Student: The starting design is a minibinder against a DUF1836 domain-containing protein from Clostridiaceae.

Target: MSPMSEGTAHPIPLQHLPDYDLFLSQVTDLFQEWFPKEHLTSHVIQNYIRSEILTKPVRGRKRGYTRMHIIQLVLLCYMRPILTAEEIKAVFALAFNDINQQEDDIITWEEAYELFLKAYEAAKDSGGFEAQREDELIQDSLGVLKVRSADQTAIRQFIEVLILVTRASAQKARAQQILSRAPSGKASLLRP

Starting design: MTKEEAMKLVAELAKEEEEIMKYYEAKAKATGSKIAKKIYYSIYFMAELAKDELLFIYDELEEQ

Computed backbone of the complex, before any changes:
């Protein structure tokens, strides 16, 4: 495809996520466009809801999928190639406990998404190579979130997984660019 | 860019992928976290694929 730029692997910025509520069919259409390889069908979404990995849609509404649900699904799409659904549920529980009960969430889903975006930009800049940058990013994130000391171990583990998922995604994008070997694009892939 | 300059650049890129492999393999062996270990090995595997392709490109350039 024409754009083999660094933009093909970019997470969708928070301001570009829908700011309106969606039907399930609109969610599946959106994710077929954004993540066609993930095959995010209504059946898959309903299984995530039943397994309590995705928050239930807003009760009593046809447009029951909010920005929170979109964030959860975007993170799932980045995690699922590497982690099982059960592993992702365990990771989400570190920050959100019962995903269907928001009053005891340690952080918001928008905060988690902003951490993910920041980690992804850091992974692009470093190539995912330097260990001390992982530790620095974890410490910076903990400082910004200002979580209670009782919650810091769980949130640290959650942030670590987000960082590692971004590094895996960035490495995948780099590998895919190399493997594509478009004749006109090979020199640009190899440029410093 | 000359053939020789391109070959040198490709070899340098392949070496970078090998360094990524060594780093993440060491992290995977050291961690007690099953989830982190799985992600470390995923990164290792992706770097290995990239390295192997770069070495193939190197060989193609050499044959020209």
């Amino acid at each position: 495809m024409s754009p083999m730029s660094e933009g093909t692997a970019h997470p969708i910025p928070l301001q570009h996520l829908p700011d309106y509520d969606l039907f399930l069919s609109q969610v599946t259409d959106l994710f077929q466009e954004w993540f066609p390889k993930e095959h995010l069908t209504s059946h898959v979404i309903q299984n995530y809801i039943r397994s309590e990995i995705l928050t239930k849609p807003v009760r009593g509404r046809k447009r029951g999928y909010t920005r929170m649900h979109i964030i959860q699904l975007v993170l799932l799409c980045y995690m699922r190639p590497i982690l099982t659904a059960e592993e992702i549920k365990a990771v989400f529980a570190l920050a959100f406990n019962d995903i269907n009960q928001q009053e005891d969430d340690i952080i918001t889903w928008e905060e988690a998404y902003e951490l993910f975006l920041k980690a992804y930009e850091a992974a692009k800049d470093s190539g995912g190579f330097e260990a001390q940058r992982e530790d620095e990013l974890i410490q910076d994130s903990l400082g910004v979130l200002k979580v209670r000391s009782a919650d810091q171990t769980a949130i640290r583990q959650f942030i670590e997984v987000l960082i590692l998922v971004t590094r895996a995604s960035a490495q995948k994008a780099r590998a895919q660019q190399i493997l594509s070997r478009a004749p006109s694009g090979k020199a640009s892939l190899l440029r410093p | 860019m000359t053939k020789e300059e391109a070959m040198k650049l490709v070899a340098e890129l392949a070496k970078e992928e090998e360094e990524i492999m060594k780093y993440y393999e060491a992290k995977a062996k050291a961690t007690g976290s099953k989830i982190a270990k799985k992600i470390y090995y995923s990164i290792y595997f992706m770097a290995e694929l990239a390295k192997d392709e770069l070495l193939f490109i190197y060989d193609e350039l050499e044959e020209q």

How does it sit on the target?

Tutor: Every structure here, and the score behind every outcome, is predicted rather than measured. The binder's second helix lies along a target helix. At one end, binder Ile35, Ile39 and Tyr40 cover a hydrophobic patch formed by target Ile82, Leu83, Val91 and Leu164. In the middle, binder Ile43 and Met46 meet the target around Gln171, and further along, binder Glu53 and Leu54 reach target Ile178. From the first helix, binder Glu17 pairs with target Arg174, while Ile20 and Tyr23 rest against target Phe129.

Student: That is our working design, then. What happens with glutamate 4 to lysine and isoleucine 39 to alanine?

Tutor: The pair is predicted to diminish binding greatly. Binder Glu4 has no lasting contact, whereas Ile39 nestles against target Ile82, Leu83 and Leu164. The variant cannot be placed reliably. Lost hydrophobic contact is a plausible cause, though this step does not separate the replacements.

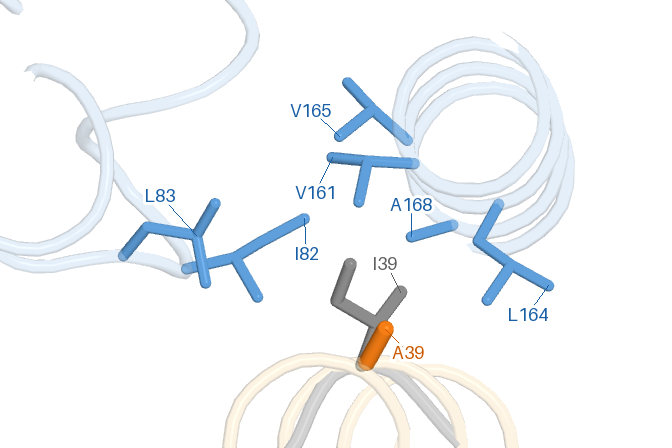
Isoleucine 39 to alanine, overlaid on the earlier pose near target Ile82, Leu83 and Leu164, with the old side chain gray, the new one orange and target residues blue. These views use one predicted model apiece and draw its polar contacts as dashes; the description keeps to bonds found in a majority of the models.

Student: What about methionine 46 to histidine?

Tutor: It is expected to reduce affinity sharply. Binder Met46 lies against target Gln171 and Lys172, and with histidine no dependable pose emerges. A shorter, more polar side chain may cover that surface poorly.

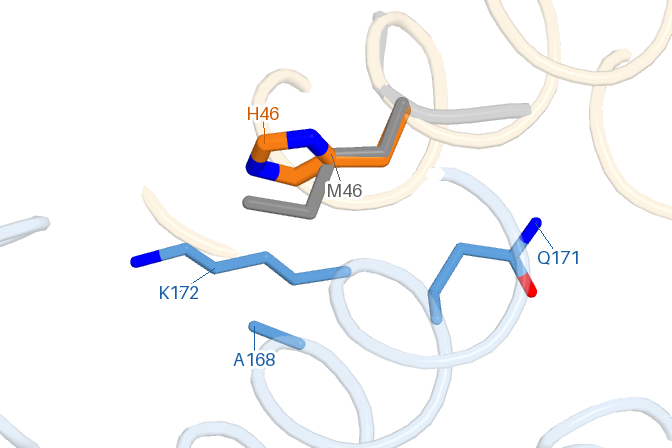
Methionine 46 to histidine, overlaid on the earlier pose beside target Gln171 and Lys172.

Student: And alanine 47 to glycine with glutamate 53 to aspartate?

Tutor: That is far inferior by the score. Binder Ala47 only grazes target Gln171, while Glu53 touches target Ile178 and Leu179 and forms a salt bridge with Arg181. The new contacts are uncertain. Glycine and aspartate both tend to weaken helices, and aspartate has less reach, so either could contribute.

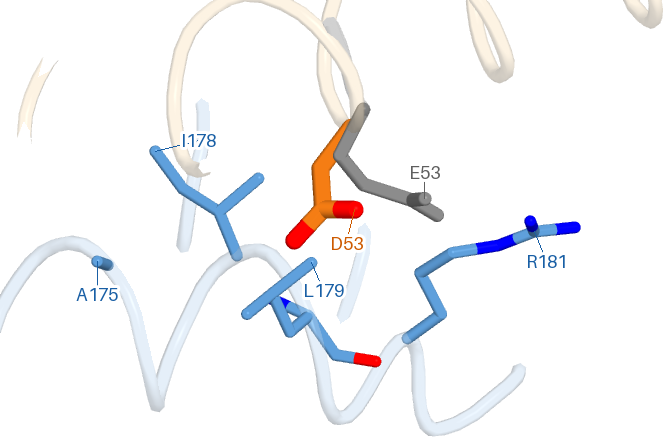
Glutamate 53 to aspartate, overlaid on the earlier pose near target Ile178, Leu179 and Arg181.

Student: What does isoleucine 39 to alanine do alone?

Tutor: It is predicted to diminish binding severely, even without the change at position 4. Again the binder's placement is unclear. At this stage, the design seems to depend on a large side chain against target Ile82, Leu83 and Leu164.

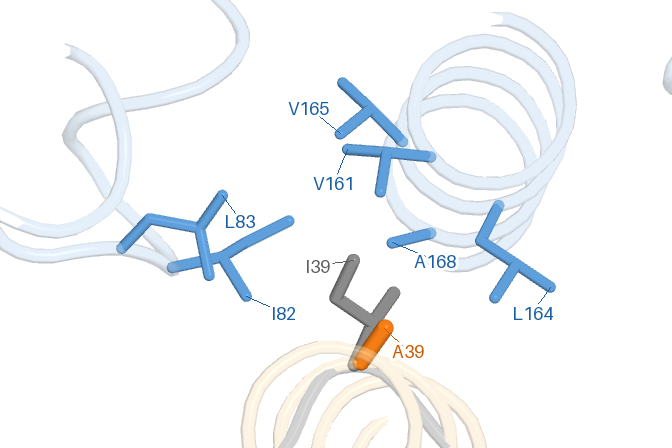
Isoleucine 39 to alanine, overlaid on the earlier pose among target Ile82, Leu83, Leu164 and Val165.

Student: How does alanine 36 to lysine fare?

Tutor: It is expected to enhance affinity, and it joins the working design. Binder Ala36 hardly reaches target Leu164, but lysine lies against it and forms a salt bridge with target Glu160. Both its length and its polar tip probably help. Binder Ile35 and Ile39 also gain contact with target Val161 and Val165, respectively, while binder Glu53 and Phe56 let go of target Arg181.

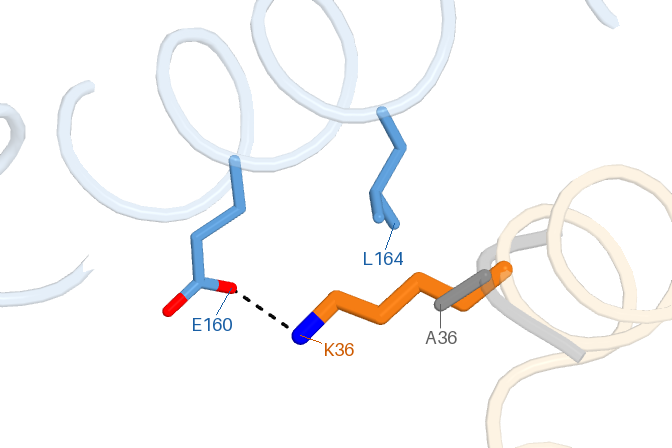
Alanine 36 to lysine, with target Glu160 and Leu164.

Student: What comes of tyrosine 23 to methionine with isoleucine 43 to tyrosine?

Tutor: By the score, this is far inferior to the working design. Binder Tyr23 rests on target Phe129 and Ala131, and Ile43 fits against target Arg167, Ala168 and Gln171. The variant has no trustworthy pose. A ring at 43 might crowd the target helix, but losing the ring at 23 could matter too.

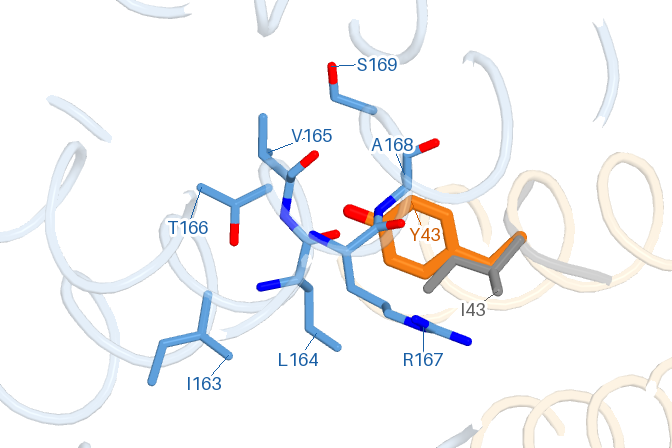
Isoleucine 43 to tyrosine, overlaid on the earlier pose near target Leu164, Arg167 and Ala168.

Student: And lysine 34 to glutamate?

Tutor: Predicted binding is about the same, so Lys34 stays. The lysine merely brushes target Glu87, and glutamate makes no persistent contact, which may be why reversing the charge matters little. Binder Ile35 loses touch with target Val161 at no evident cost.

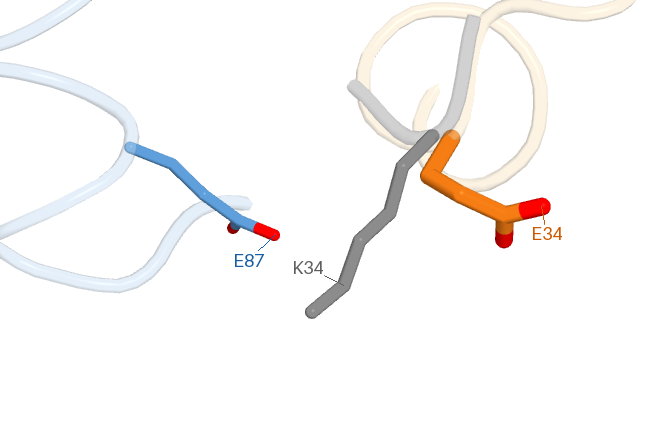
Lysine 34 to glutamate, with target Glu87.

Student: What about methionine 46 to tyrosine?

Tutor: This replacement is predicted to boost binding and is carried forward. Tyrosine keeps methionine's contacts with target Gln171 and Lys172 and extends to Ala175, while binder Ala47 settles against target Gln171. Given the histidine result, a ring alone seems insufficient. Tyrosine's greater reach and surface may be what counts.

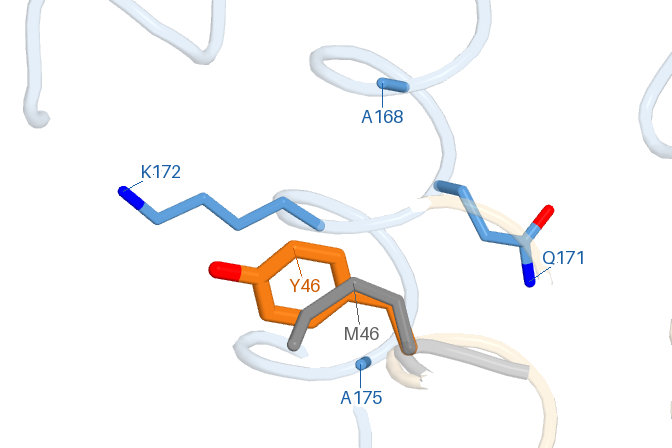
Methionine 46 to tyrosine, with target Gln171, Lys172 and Ala175.

Student: How do lysine 38 to threonine and isoleucine 43 to leucine do together?

Tutor: They are expected to reduce affinity and are set aside. Binder Thr38 touches target Leu83 but lacks lysine's salt bridge to target Glu87. Leu43 meets the same residues as isoleucine, yet the binder shifts, losing contacts that include its Ile35 with target Leu83. The missing charge pair or the altered branching could be responsible.

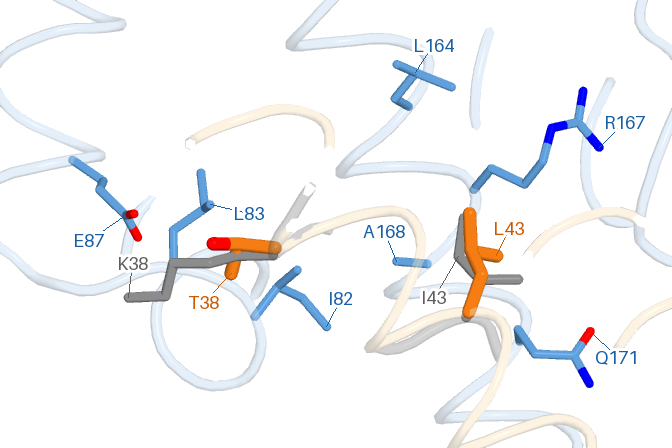
Lysine 38 to threonine and isoleucine 43 to leucine, with target Leu83, Glu87, Arg167 and Gln171.

Student: And glutamine 64 to glutamate?

Tutor: Expected affinity is essentially unchanged, and Gln64 remains. Neither side chain engages the target steadily from the binder's tail. Elsewhere, binder Tyr24 loses contact with target Phe129.

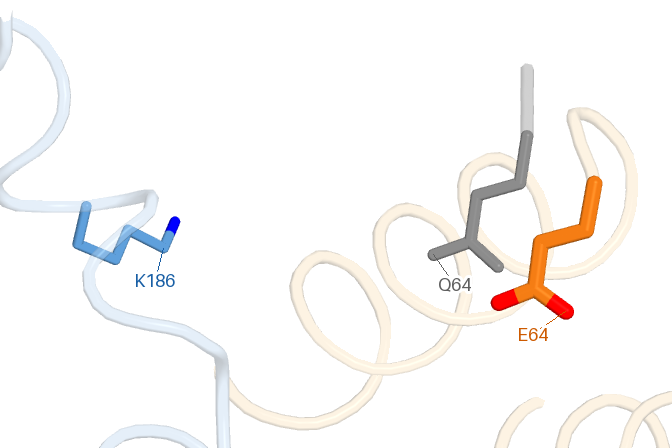
Glutamine 64 to glutamate, with target Lys186.

Student: What does isoleucine 35 to tyrosine do?

Tutor: It is inferior by the score. Binder Ile35 touches target Leu83, Glu87, Val91 and Val161, whereas tyrosine retains only Glu87. The long, polar-tipped ring apparently fits this hydrophobic patch less well than a compact aliphatic group.

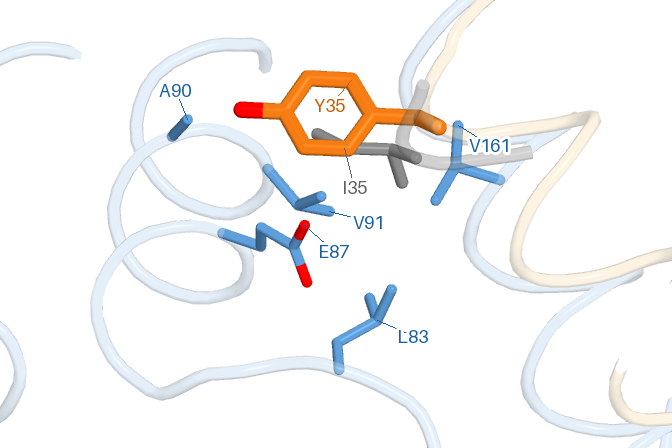
Isoleucine 35 to tyrosine, with target Leu83, Glu87, Val91 and Val161.

Student: What about isoleucine 43 to arginine with isoleucine 57 to threonine?

Tutor: This step is predicted to diminish binding greatly. Binder Ile57 has no stable contact in the working design, while Ile43 sits against target Arg167, Ala168 and Gln171. Arginine would bring bulk and positive charge beside Arg167, but with paired replacements and no reliable pose, that explanation is tentative.

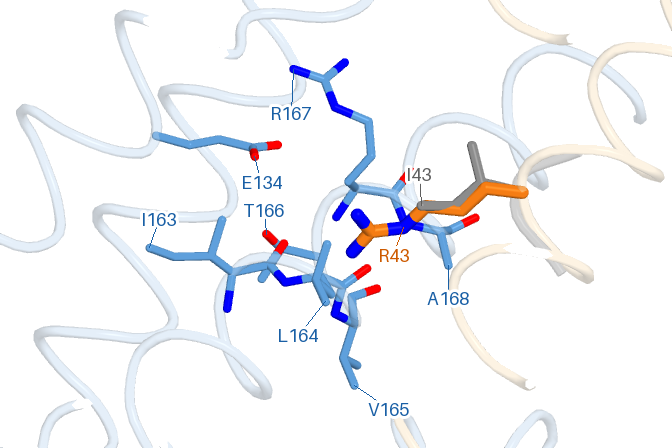
Isoleucine 43 to arginine, overlaid on the earlier pose near target Leu164, Arg167 and Ala168.

Student: And leucine 61 to valine?

Tutor: The two are about level by the score, so Leu61 stays. Valine picks up a contact with target Leu190 where leucine has no consistent partner, but this peripheral touch seems to add little.

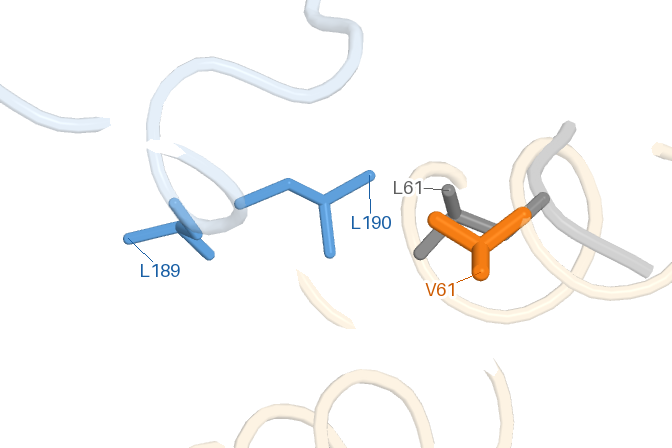
Leucine 61 to valine, with target Leu189 and Leu190.

Student: What happens with alanine 6 to lysine and isoleucine 39 to leucine?

Tutor: Together they are expected to enhance affinity, and both enter the working design. Binder position 6 has no regular contact before or after. Leu39 keeps target Ile82, Leu164 and Val165 and trades Leu83 for Val161, while binder Lys38 takes up contact with target Leu83. A better fit in this patch is plausible, although neither replacement is tested alone.

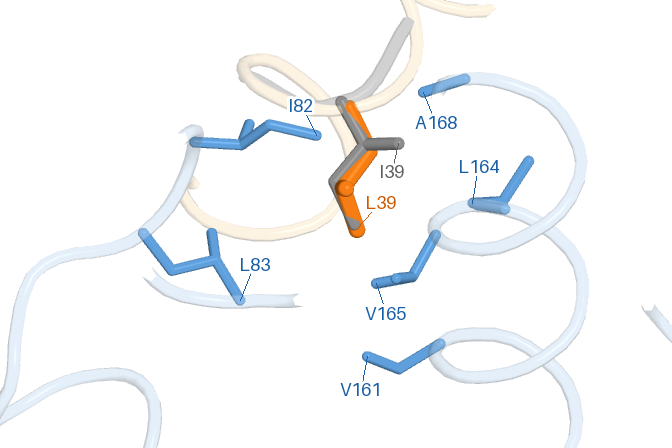
Isoleucine 39 to leucine, with target Ile82, Leu83, Val161, Leu164 and Val165.

Student: How does leucine 39 to alanine fare?

Tutor: Predicted binding hardly changes, and Leu39 is retained. Of leucine's partners, alanine keeps only target Leu164, but binder Ile35 and Lys36 both gain contact with target Val161. Alanine here was far inferior in the starting design, so the replacements adopted since may make the interface less dependent on this position.

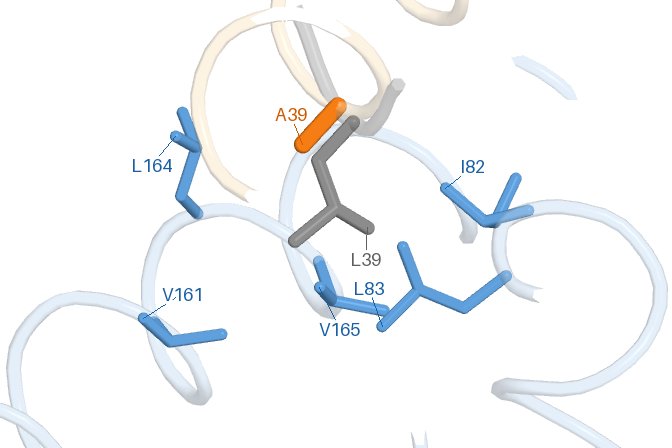
Leucine 39 to alanine, with target Ile82, Val161, Leu164 and Val165.

Student: What about isoleucine 35 to leucine with isoleucine 43 to glutamate?

Tutor: The pair is expected to reduce affinity sharply. Binder Leu35 gains target Val161 but loses Leu83 and Val91. Glu43 gives up target Gln171, forming a salt bridge to Arg167 and a hydrogen bond to the backbone of Ala168. Binder Leu39 and Ser42 also lose target Ile82. The new polar bonds may not repay the cost of burying a charge and disturbing the hydrophobic patch, though each replacement's share is unknown.

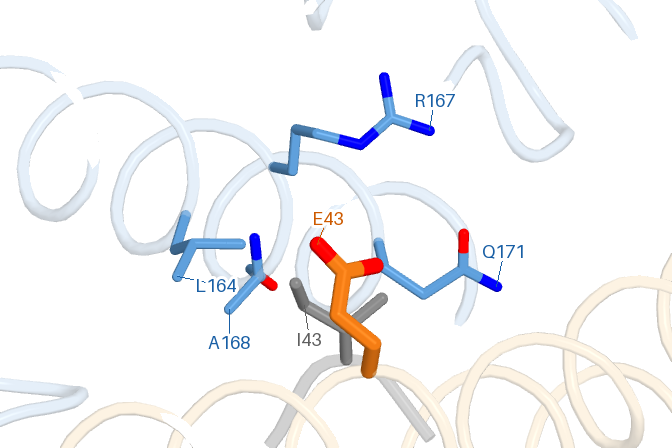
Isoleucine 43 to glutamate, with target Arg167, Ala168 and Gln171.

Student: And lysine 36 to histidine?

Tutor: It is comparable by the score, so Lys36 stays. Histidine exchanges the salt bridge with target Glu160 for a hydrogen bond and no longer leans on target Leu164. This suggests that either kind of polar link to Glu160 can serve.

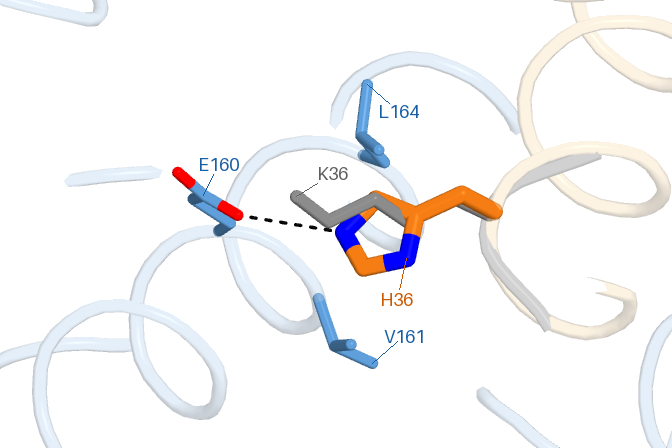
Lysine 36 to histidine, with target Glu160, Val161 and Leu164.

Student: Which design comes out best overall?

Tutor: The one carrying alanine 6 to lysine, alanine 36 to lysine, isoleucine 39 to leucine and methionine 46 to tyrosine. It is far superior to the start by the score, and its interface is predicted with confidence.

Final design: MTKEEKMKLVAELAKEEEEIMKYYEAKAKATGSKIKKKLYYSIYFYAELAKDELLFIYDELEEQ

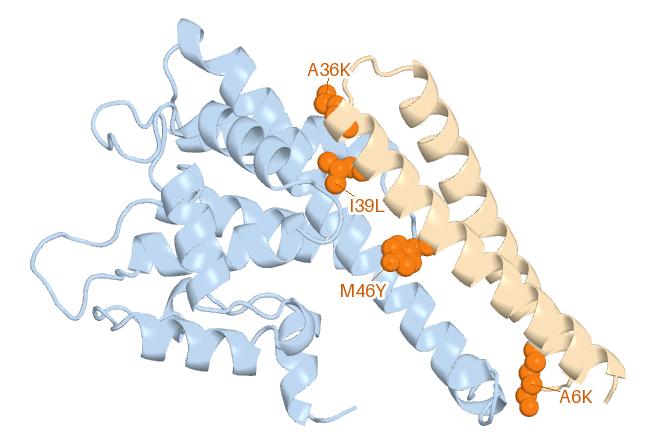
The final complex, with the target pale blue, the binder pale orange and side chains that differ from the start as orange spheres.

Student: So what does this target want from a binder?

Tutor: The predictions favor a helix with a hydrophobic face and polar partners along its edge. On the binder, that means compact isoleucine at 35 against target Leu83 and Val91, and tyrosine at 46 stretching from target Gln171 to Ala175. Leucine suits 39, where alanine is tolerated only in the later design. Isoleucine is the safest choice at 43, since every alternative was inferior, though always alongside another replacement. At the edge, they favor lysine or histidine at 36 for target Glu160, and possibly lysine at 38 for target Glu87.

They disfavor tyrosine at 35, histidine at 46, glycine at 47 combined with aspartate at 53, and probably bulk or charge at 43. The replacements at peripheral positions 34, 61 and 64 make little predicted difference.